# Mutations in a minibinder against ribonucleoside-diphosphate reductase

The target was ribonucleoside-diphosphate reductase from Hyphomicrobiales.

Target sequence: MTRKPPPYKRRCFAFNFTHEGHLYRASASRYPDGRLAEIFLDVGKFNSPLQQNAETAAVLVSLLLQHGVDADTILHSVRGPIATALEMAVAP

Starting binder sequence: DPDRSLAIFFIEAESPDISLRNARYEVSISGQDRRLPREVSGTDAEKIVRVSDLDNVSDSDRVYLRVTDGVREQLFIFRFPDRPNYAVLLNQ

All structures and binding outcomes were predictions drawn from modelled interfaces, and none was measured.

## The strand pairing at target Cys12 and its surroundings

The first candidate changed binder glycine 31 to phenylalanine and valine 88 to glutamate. With these mutations, the binder was predicted to bind far less avidly than the starting design. Binder Val88 had packed against target Arg11 and formed a backbone hydrogen bond with target Cys12, while binder Gly31, in a loop, had only grazed target Phe46. Glutamate might seem a good partner for arginine, but the candidate could not be placed reliably on the target. The two effects could not be separated, and neither mutation was kept.

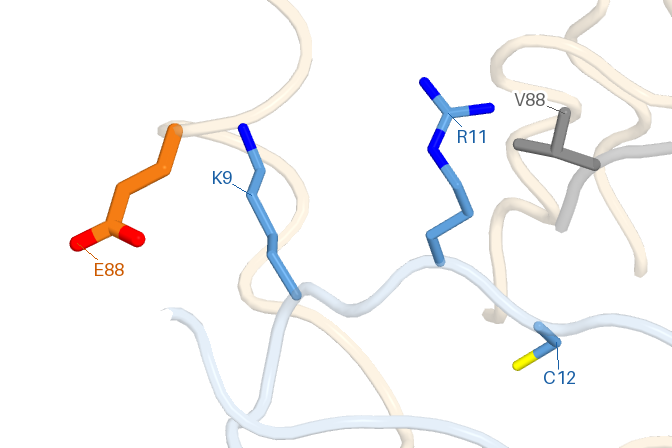
Binder valine 88 to glutamate, overlaid on the earlier pose, with the old side chain in gray, the new one in orange and target Lys9, Arg11 and Cys12 in blue. The close-ups each come from a single predicted structure, whose polar contacts are dashed; the discussion ignores those that don't recur across predictions.

Once lysine 47 to isoleucine, arginine 72 to glycine and leucine 90 to glutamine were introduced, the binder was expected to grip the target more loosely than the starting design did. None of these positions made steady contact before or after, yet the pose shifted. Binder Phe10 and Glu12 gained backbone hydrogen bonds with target Arg10, while binder Tyr64 lost its hold on target Asp42 and binder Phe76 came off target Phe13. The contacts did not reveal what caused the shift, and the starting design was retained.

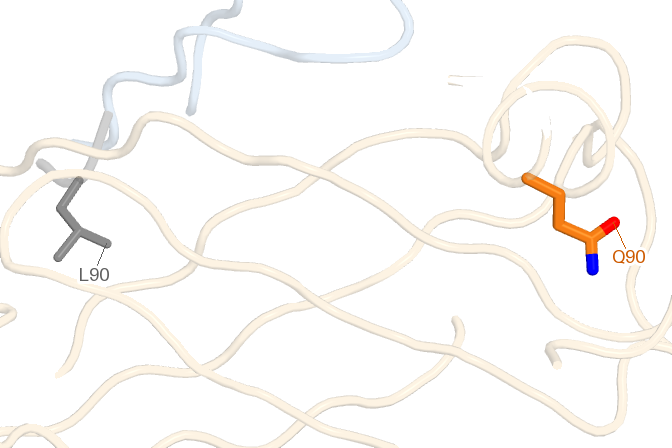
Binder leucine 90 to glutamine, with the old binder overlaid on the new pose and no target residue near enough to draw.

Binding was evaluated for binder leucine 6 to glycine, lysine 47 to isoleucine and leucine 90 to glutamine, which together improved predicted binding. Binder Gln90, in a loop, now rested against target Phe13, whereas the leucine had had no steady partner. Binder positions 6 and 47 stayed out of contact. Elsewhere, binder Arg62 gained packing with target Phe40, and binder Arg83 and Pro84 reached target Pro6 and Tyr8, respectively. A glutamine can lie flat against an aromatic ring, but it had not reached this one in the preceding candidate, so any benefit probably depended on the pose. All three mutations were carried forward.

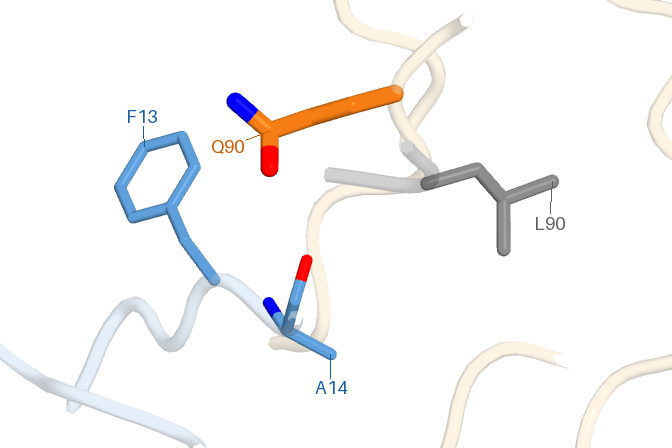
Binder leucine 90 to glutamine beside target Phe13 and Ala14, with the old binder overlaid on the new pose.

With tyrosine 64 to lysine, valine 88 to tryptophan and glutamine 92 to serine, the binder was predicted to bind far less avidly than the best design so far. Binder Tyr64 had packed against and hydrogen-bonded to target Asp42, binder Val88 had lain against target Arg11 and Phe13, and binder Gln92 had brushed target Ala14 and Phe15. No dependable pose emerged, and the candidate was dropped. Both replacements of binder Val88 had now coincided with this result, suggesting that a compact, strand-favoring side chain suited the pairing with target Cys12, although neither was tested alone.

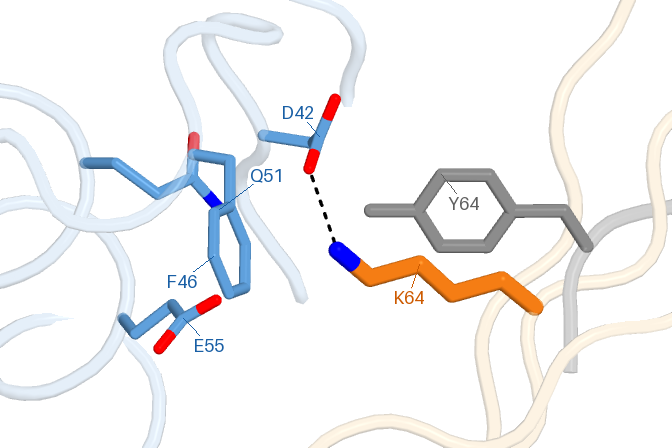
Binder tyrosine 64 to lysine, with target Asp42, Phe46, Gln51 and Glu55.

Once phenylalanine 76 to tyrosine and tyrosine 86 to lysine were made, the binder was expected to hold the target more loosely than the best design so far. Binder Tyr76 preserved the packing on target Cys12, Phe13 and Ala14. Binder Tyr86 had lain along target Lys9, Arg10 and Arg11 and paired with the backbone of target Arg10 and Cys12, but the lysine made no lasting contact, and the pose moved. Repulsion from this positively charged stretch was a plausible cause. Neither mutation was kept.

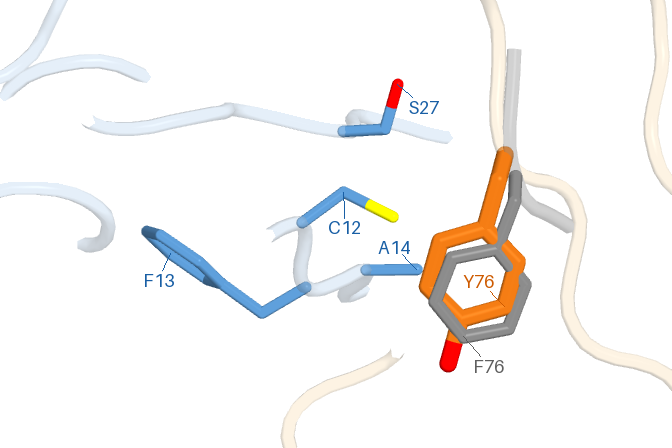
Binder phenylalanine 76 to tyrosine, with target Cys12, Phe13, Ala14 and Ser27.

## The basic loop around target Arg10

Binding was evaluated for binder glutamate 12 to isoleucine, glutamate 73 to lysine and arginine 83 to lysine, which hurt predicted binding. The salt bridges from binder Glu12 to target Arg11 and from binder Glu73 to target Arg25 both disappeared. Binder Lys83 also failed to reproduce the arginine's hydrogen bonds to the backbone of target Pro6 and Pro7. Depriving the target's arginines of acidic partners probably contributed, although no single mutation could be blamed. The set was discarded.

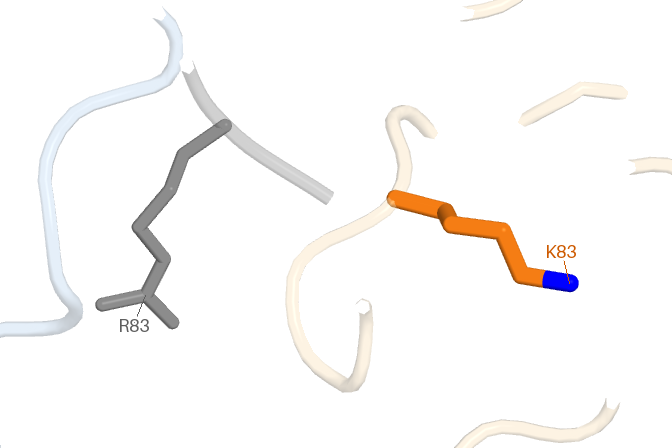
Binder arginine 83 to lysine, with the old binder overlaid on the new pose and no target residue within drawing range.

With valine 71 to arginine and asparagine 85 to phenylalanine, the binder was predicted to bind far more avidly. Neither new side chain touched the target steadily, and the hydrogen bond from binder Asn85 to target Arg10 was lost. The gains lay elsewhere: the backbone of binder Glu73 bonded to target Asn16, and binder Leu75 packed against target Asp42. The effect therefore seemed indirect, perhaps a better seating of the strand bearing those binder residues. This candidate became the best design so far.

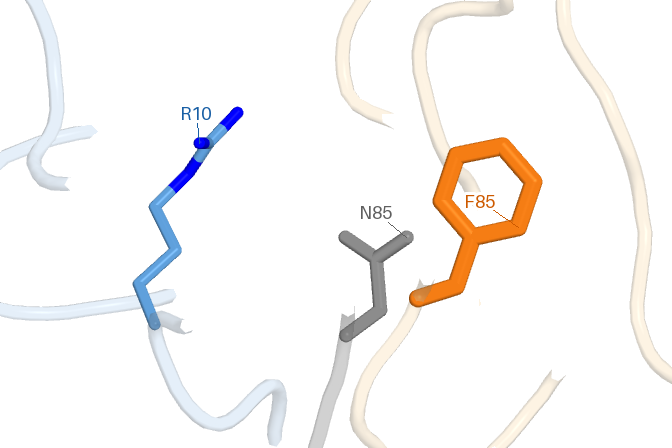
Binder asparagine 85 to phenylalanine, with target Arg10.

Once arginine 38 to valine and phenylalanine 85 to histidine were introduced, the binder's predicted grip was far looser than that of the best design so far. Binder position 38 made no steady contact in either form, and binder His85 only skimmed target Arg10. The recently gained contacts with target Asn16 and Asp42 vanished, as did a salt bridge from binder Asp82 to target Arg10. These losses may have mattered, but the mutated sites themselves offered little explanation. The candidate was set aside.

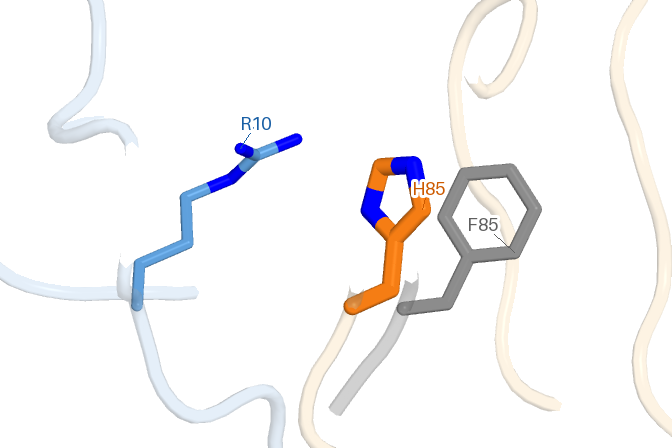
Binder phenylalanine 85 to histidine, with target Arg10.

## The sheet face around target Phe40 and Asp42

Binding was evaluated for binder phenylalanine 78 to methionine and alanine 87 to valine, which greatly weakened predicted binding. Binder Phe78 had packed against target Cys12, whereas the methionine made only glancing contact with target Phe40. Binder position 87 grazed target Cys12 with either side chain. Binder Glu73 and Leu75 again lost target Asn16 and Asp42, respectively. A flexible methionine may have filled the space less well than a rigid ring, although the valine could also have contributed. Neither was kept.

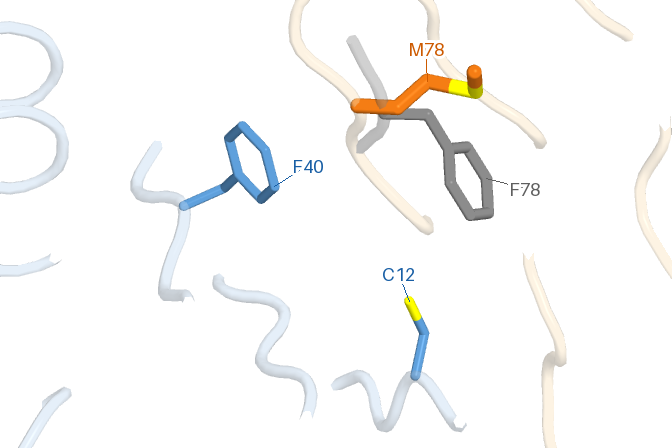
Binder phenylalanine 78 to methionine, with target Cys12 and Phe40.

With aspartate 59 to proline and arginine 79 to asparagine, the binder was predicted to bind about as before. Binder position 59, in a loop, had no steady partner either way. Binder Asn79 still packed against target Phe40 and no longer placed a positive charge near target Arg3. The preserved packing may explain why so little changed. The best design so far stayed as it was.

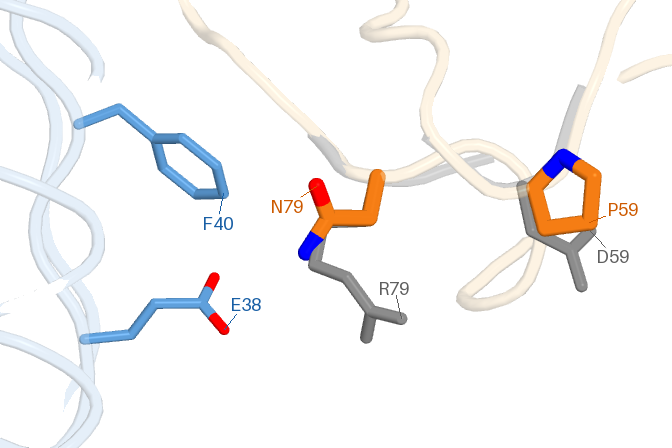
Binder arginine 79 to asparagine and aspartate 59 to proline, with target Glu38 and Phe40.

Once phenylalanine 78 to valine and aspartate 82 to serine were made, the binder was expected to grip far more loosely than the best design so far. Like the methionine, binder Val78 lost target Cys12 and scarcely reached target Phe40. Binder Ser82 removed a negative charge from the vicinity of target Glu38, but gave up the salt bridge and packing with target Arg10. The lost contacts apparently outweighed any relief of repulsion, and the pair was dropped.

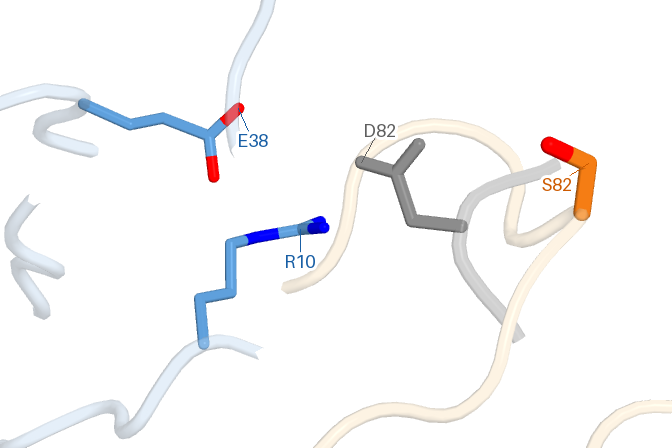
Binder aspartate 82 to serine, with target Arg10 and Glu38.

Binding was evaluated for binder arginine 62 to phenylalanine and leucine 75 to glutamate, which hurt predicted binding severely. Binder Phe62 kept the packing on target Phe40 and also touched target Glu55, though it had no charge to complement that acid. Binder Leu75 had lain across the oppositely charged target residues Arg25 and Asp42. The glutamate formed a salt bridge with the former but sat close to the like charge of the latter, suggesting that a neutral side chain suited this mixed site better. Neither mutation was retained.

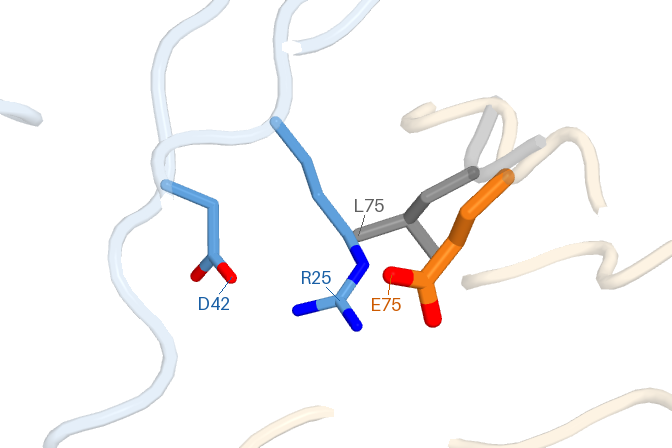
Binder leucine 75 to glutamate, with target Arg25 and Asp42.

With arginine 62 to tyrosine and the same leucine 75 to glutamate, the binder was again predicted to bind far less avidly. Binder Tyr62 packed against target Phe40, Asp42 and Glu55 and hydrogen-bonded to the backbone of target Leu41. Binder Glu75 bridged to target Arg25, this time without the close like charge, but binder Glu73 lost its own salt bridge to that arginine. The two glutamates may have competed for one partner, and the missing binder Arg62 may also have mattered. Despite its added contacts, the candidate was discarded.

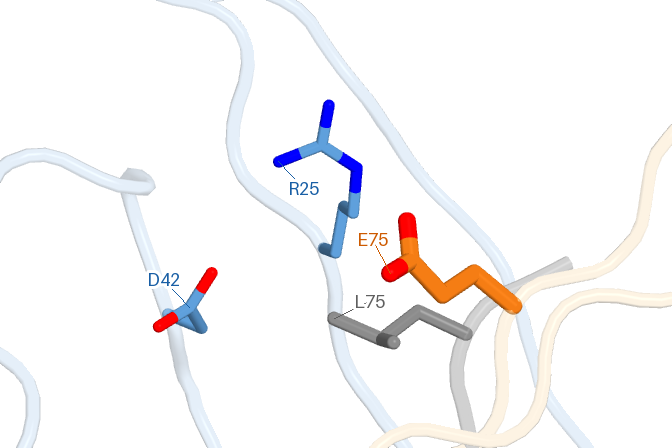
Binder leucine 75 to glutamate in the Tyr62 candidate, with target Arg25 and Asp42.

## The binder's loops and the edge near target Glu55

Once serine 19 to aspartate, arginine 38 to valine and phenylalanine 85 to histidine were introduced, the binder was expected to hold the target more loosely than the best design so far. None of these positions contacted the target steadily before or after. Binder Glu73 lost its bond to target Asn16 and binder Leu75 left target Asp42, for reasons the contacts did not show. The candidate was not kept.

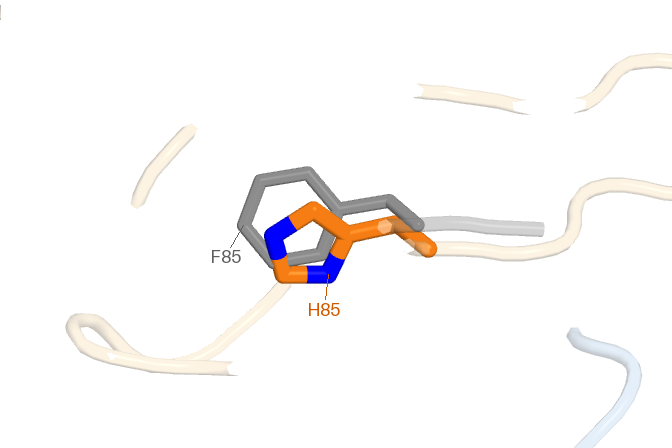
Binder phenylalanine 85 to histidine, with no target residue near enough to draw.

Binding was evaluated for binder arginine 62 to threonine and tyrosine 64 to phenylalanine, which greatly reduced predicted binding. The short binder Thr62 no longer reached target Phe40. Binder Phe64, lacking the hydroxyl, lost the hydrogen bond to target Asp42 and only brushed that residue. Both mutations thus withdrew contacts from the same binder strand, and their shares of the loss were unresolved. Both were dropped.

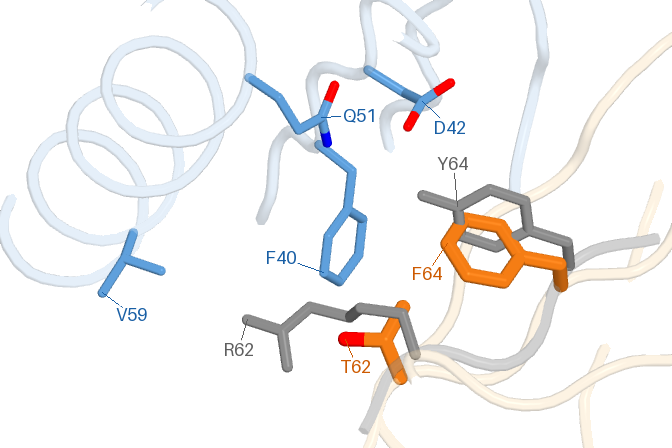
Binder tyrosine 64 to phenylalanine and arginine 62 to threonine, with target Phe40, Asp42, Gln51 and Val59.

With arginine 38 to valine and proline 81 to arginine, the binder was predicted to bind more avidly. Both were loop positions without steady target contact before or after. However, binder Arg79 gained a salt bridge with target Glu38, possibly because removing the nearby proline let the backbone adjust. Binder Tyr64 lost its hydrogen bond and packing with target Asp42, which suggested that these were dispensable here. Both mutations were carried forward.

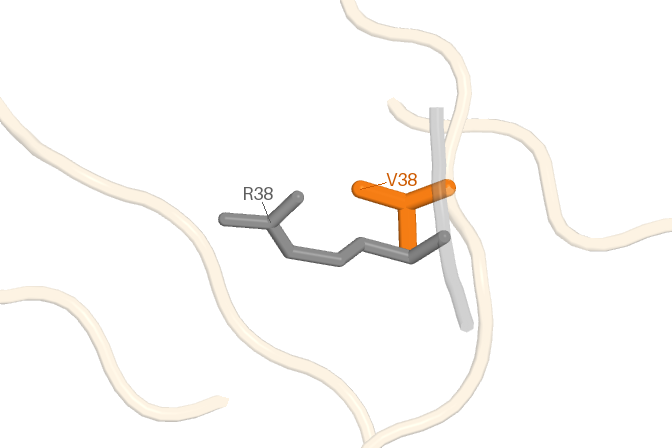
Binder arginine 38 to valine, with no target residue within drawing range.

Once valine 57 to proline, arginine 72 to glycine and phenylalanine 85 to histidine were made, the binder was expected to grip more tightly than the best design so far. Neither the old nor the new residues touched the target steadily, but binder Glu12 gained packing against target Arg11, and the backbone of binder Glu73 bonded to target Arg25. Proline and glycine alter the shapes a loop can adopt, so an indirect effect was plausible. Binder Gly72 and His85 had each appeared in poorer candidates, so their value may have depended on the accompanying mutations. All three were kept.

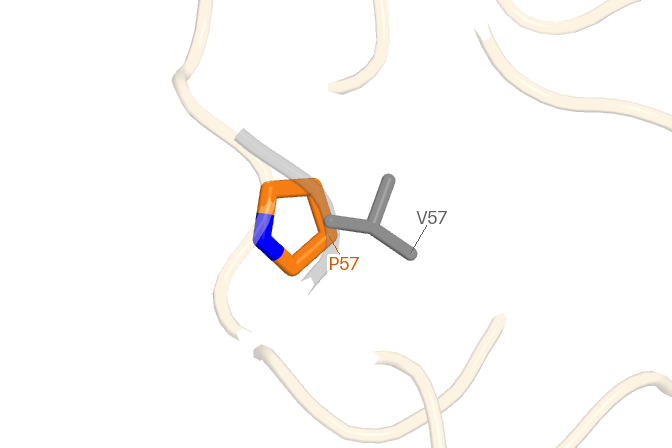
Binder valine 57 to proline, with no target residue near enough to draw.

## The interface as a whole

This last candidate was the best design overall and was predicted to bind far better than the start. It differed from the starting binder in carrying Gly6, Val38, Ile47, Pro57, Arg71, Gly72, Arg81, His85 and Gln90.

Final binder sequence: DPDRSGAIFFIEAESPDISLRNARYEVSISGQDRRLPVEVSGTDAEIIVRVSDLDNPSDSDRVYLRVTDGRGEQLFIFRFRDRPHYAVLQNQ

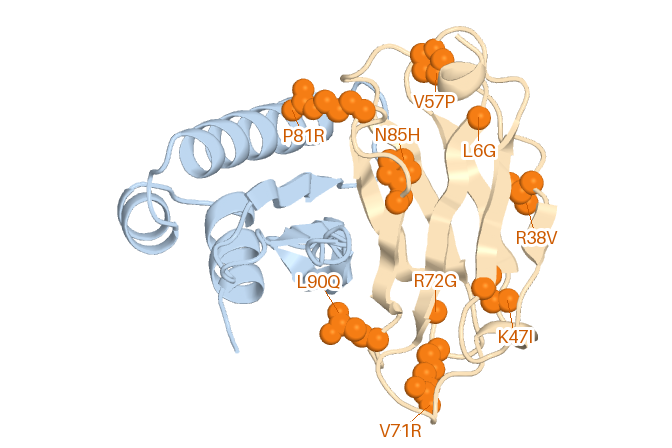
The whole final complex, with the target in pale blue, the binder in pale orange and the side chains that differ from the start as orange spheres.

The final interface was modelled with confidence, although preferences at single positions remained inferences because mutations always came in groups. The predictions favored a binder strand paired with the backbone of target Cys12, carrying an aromatic Tyr86 and a compact Val88. Beside it, they favored nonpolar packing by binder Phe76 on target Cys12 to Ala14, binder Phe78 on target Cys12, binder Ile77 on target Phe40, and binder Leu75 across target Arg25 and Asp42. Binder Gln90 added packing on target Phe13.

Around this core, the predictions favored complementary charges. Binder Glu12, Glu73 and Asp82 met target Arg11, Arg25 and Arg10, respectively, while the long side chains of binder Arg62 and Arg79 lay against target Phe40 and bridged to target Glu55 and Glu38.

The predictions disfavored binders with glutamate or tryptophan at position 88, lysine at 86, glutamate at 75 or a nonaromatic residue at 78, as well as those that gave up Arg62 or the acids facing the target's arginines. The favored designs left these residues in place and varied mostly positions outside direct contact, where each combination had to be judged in its own context.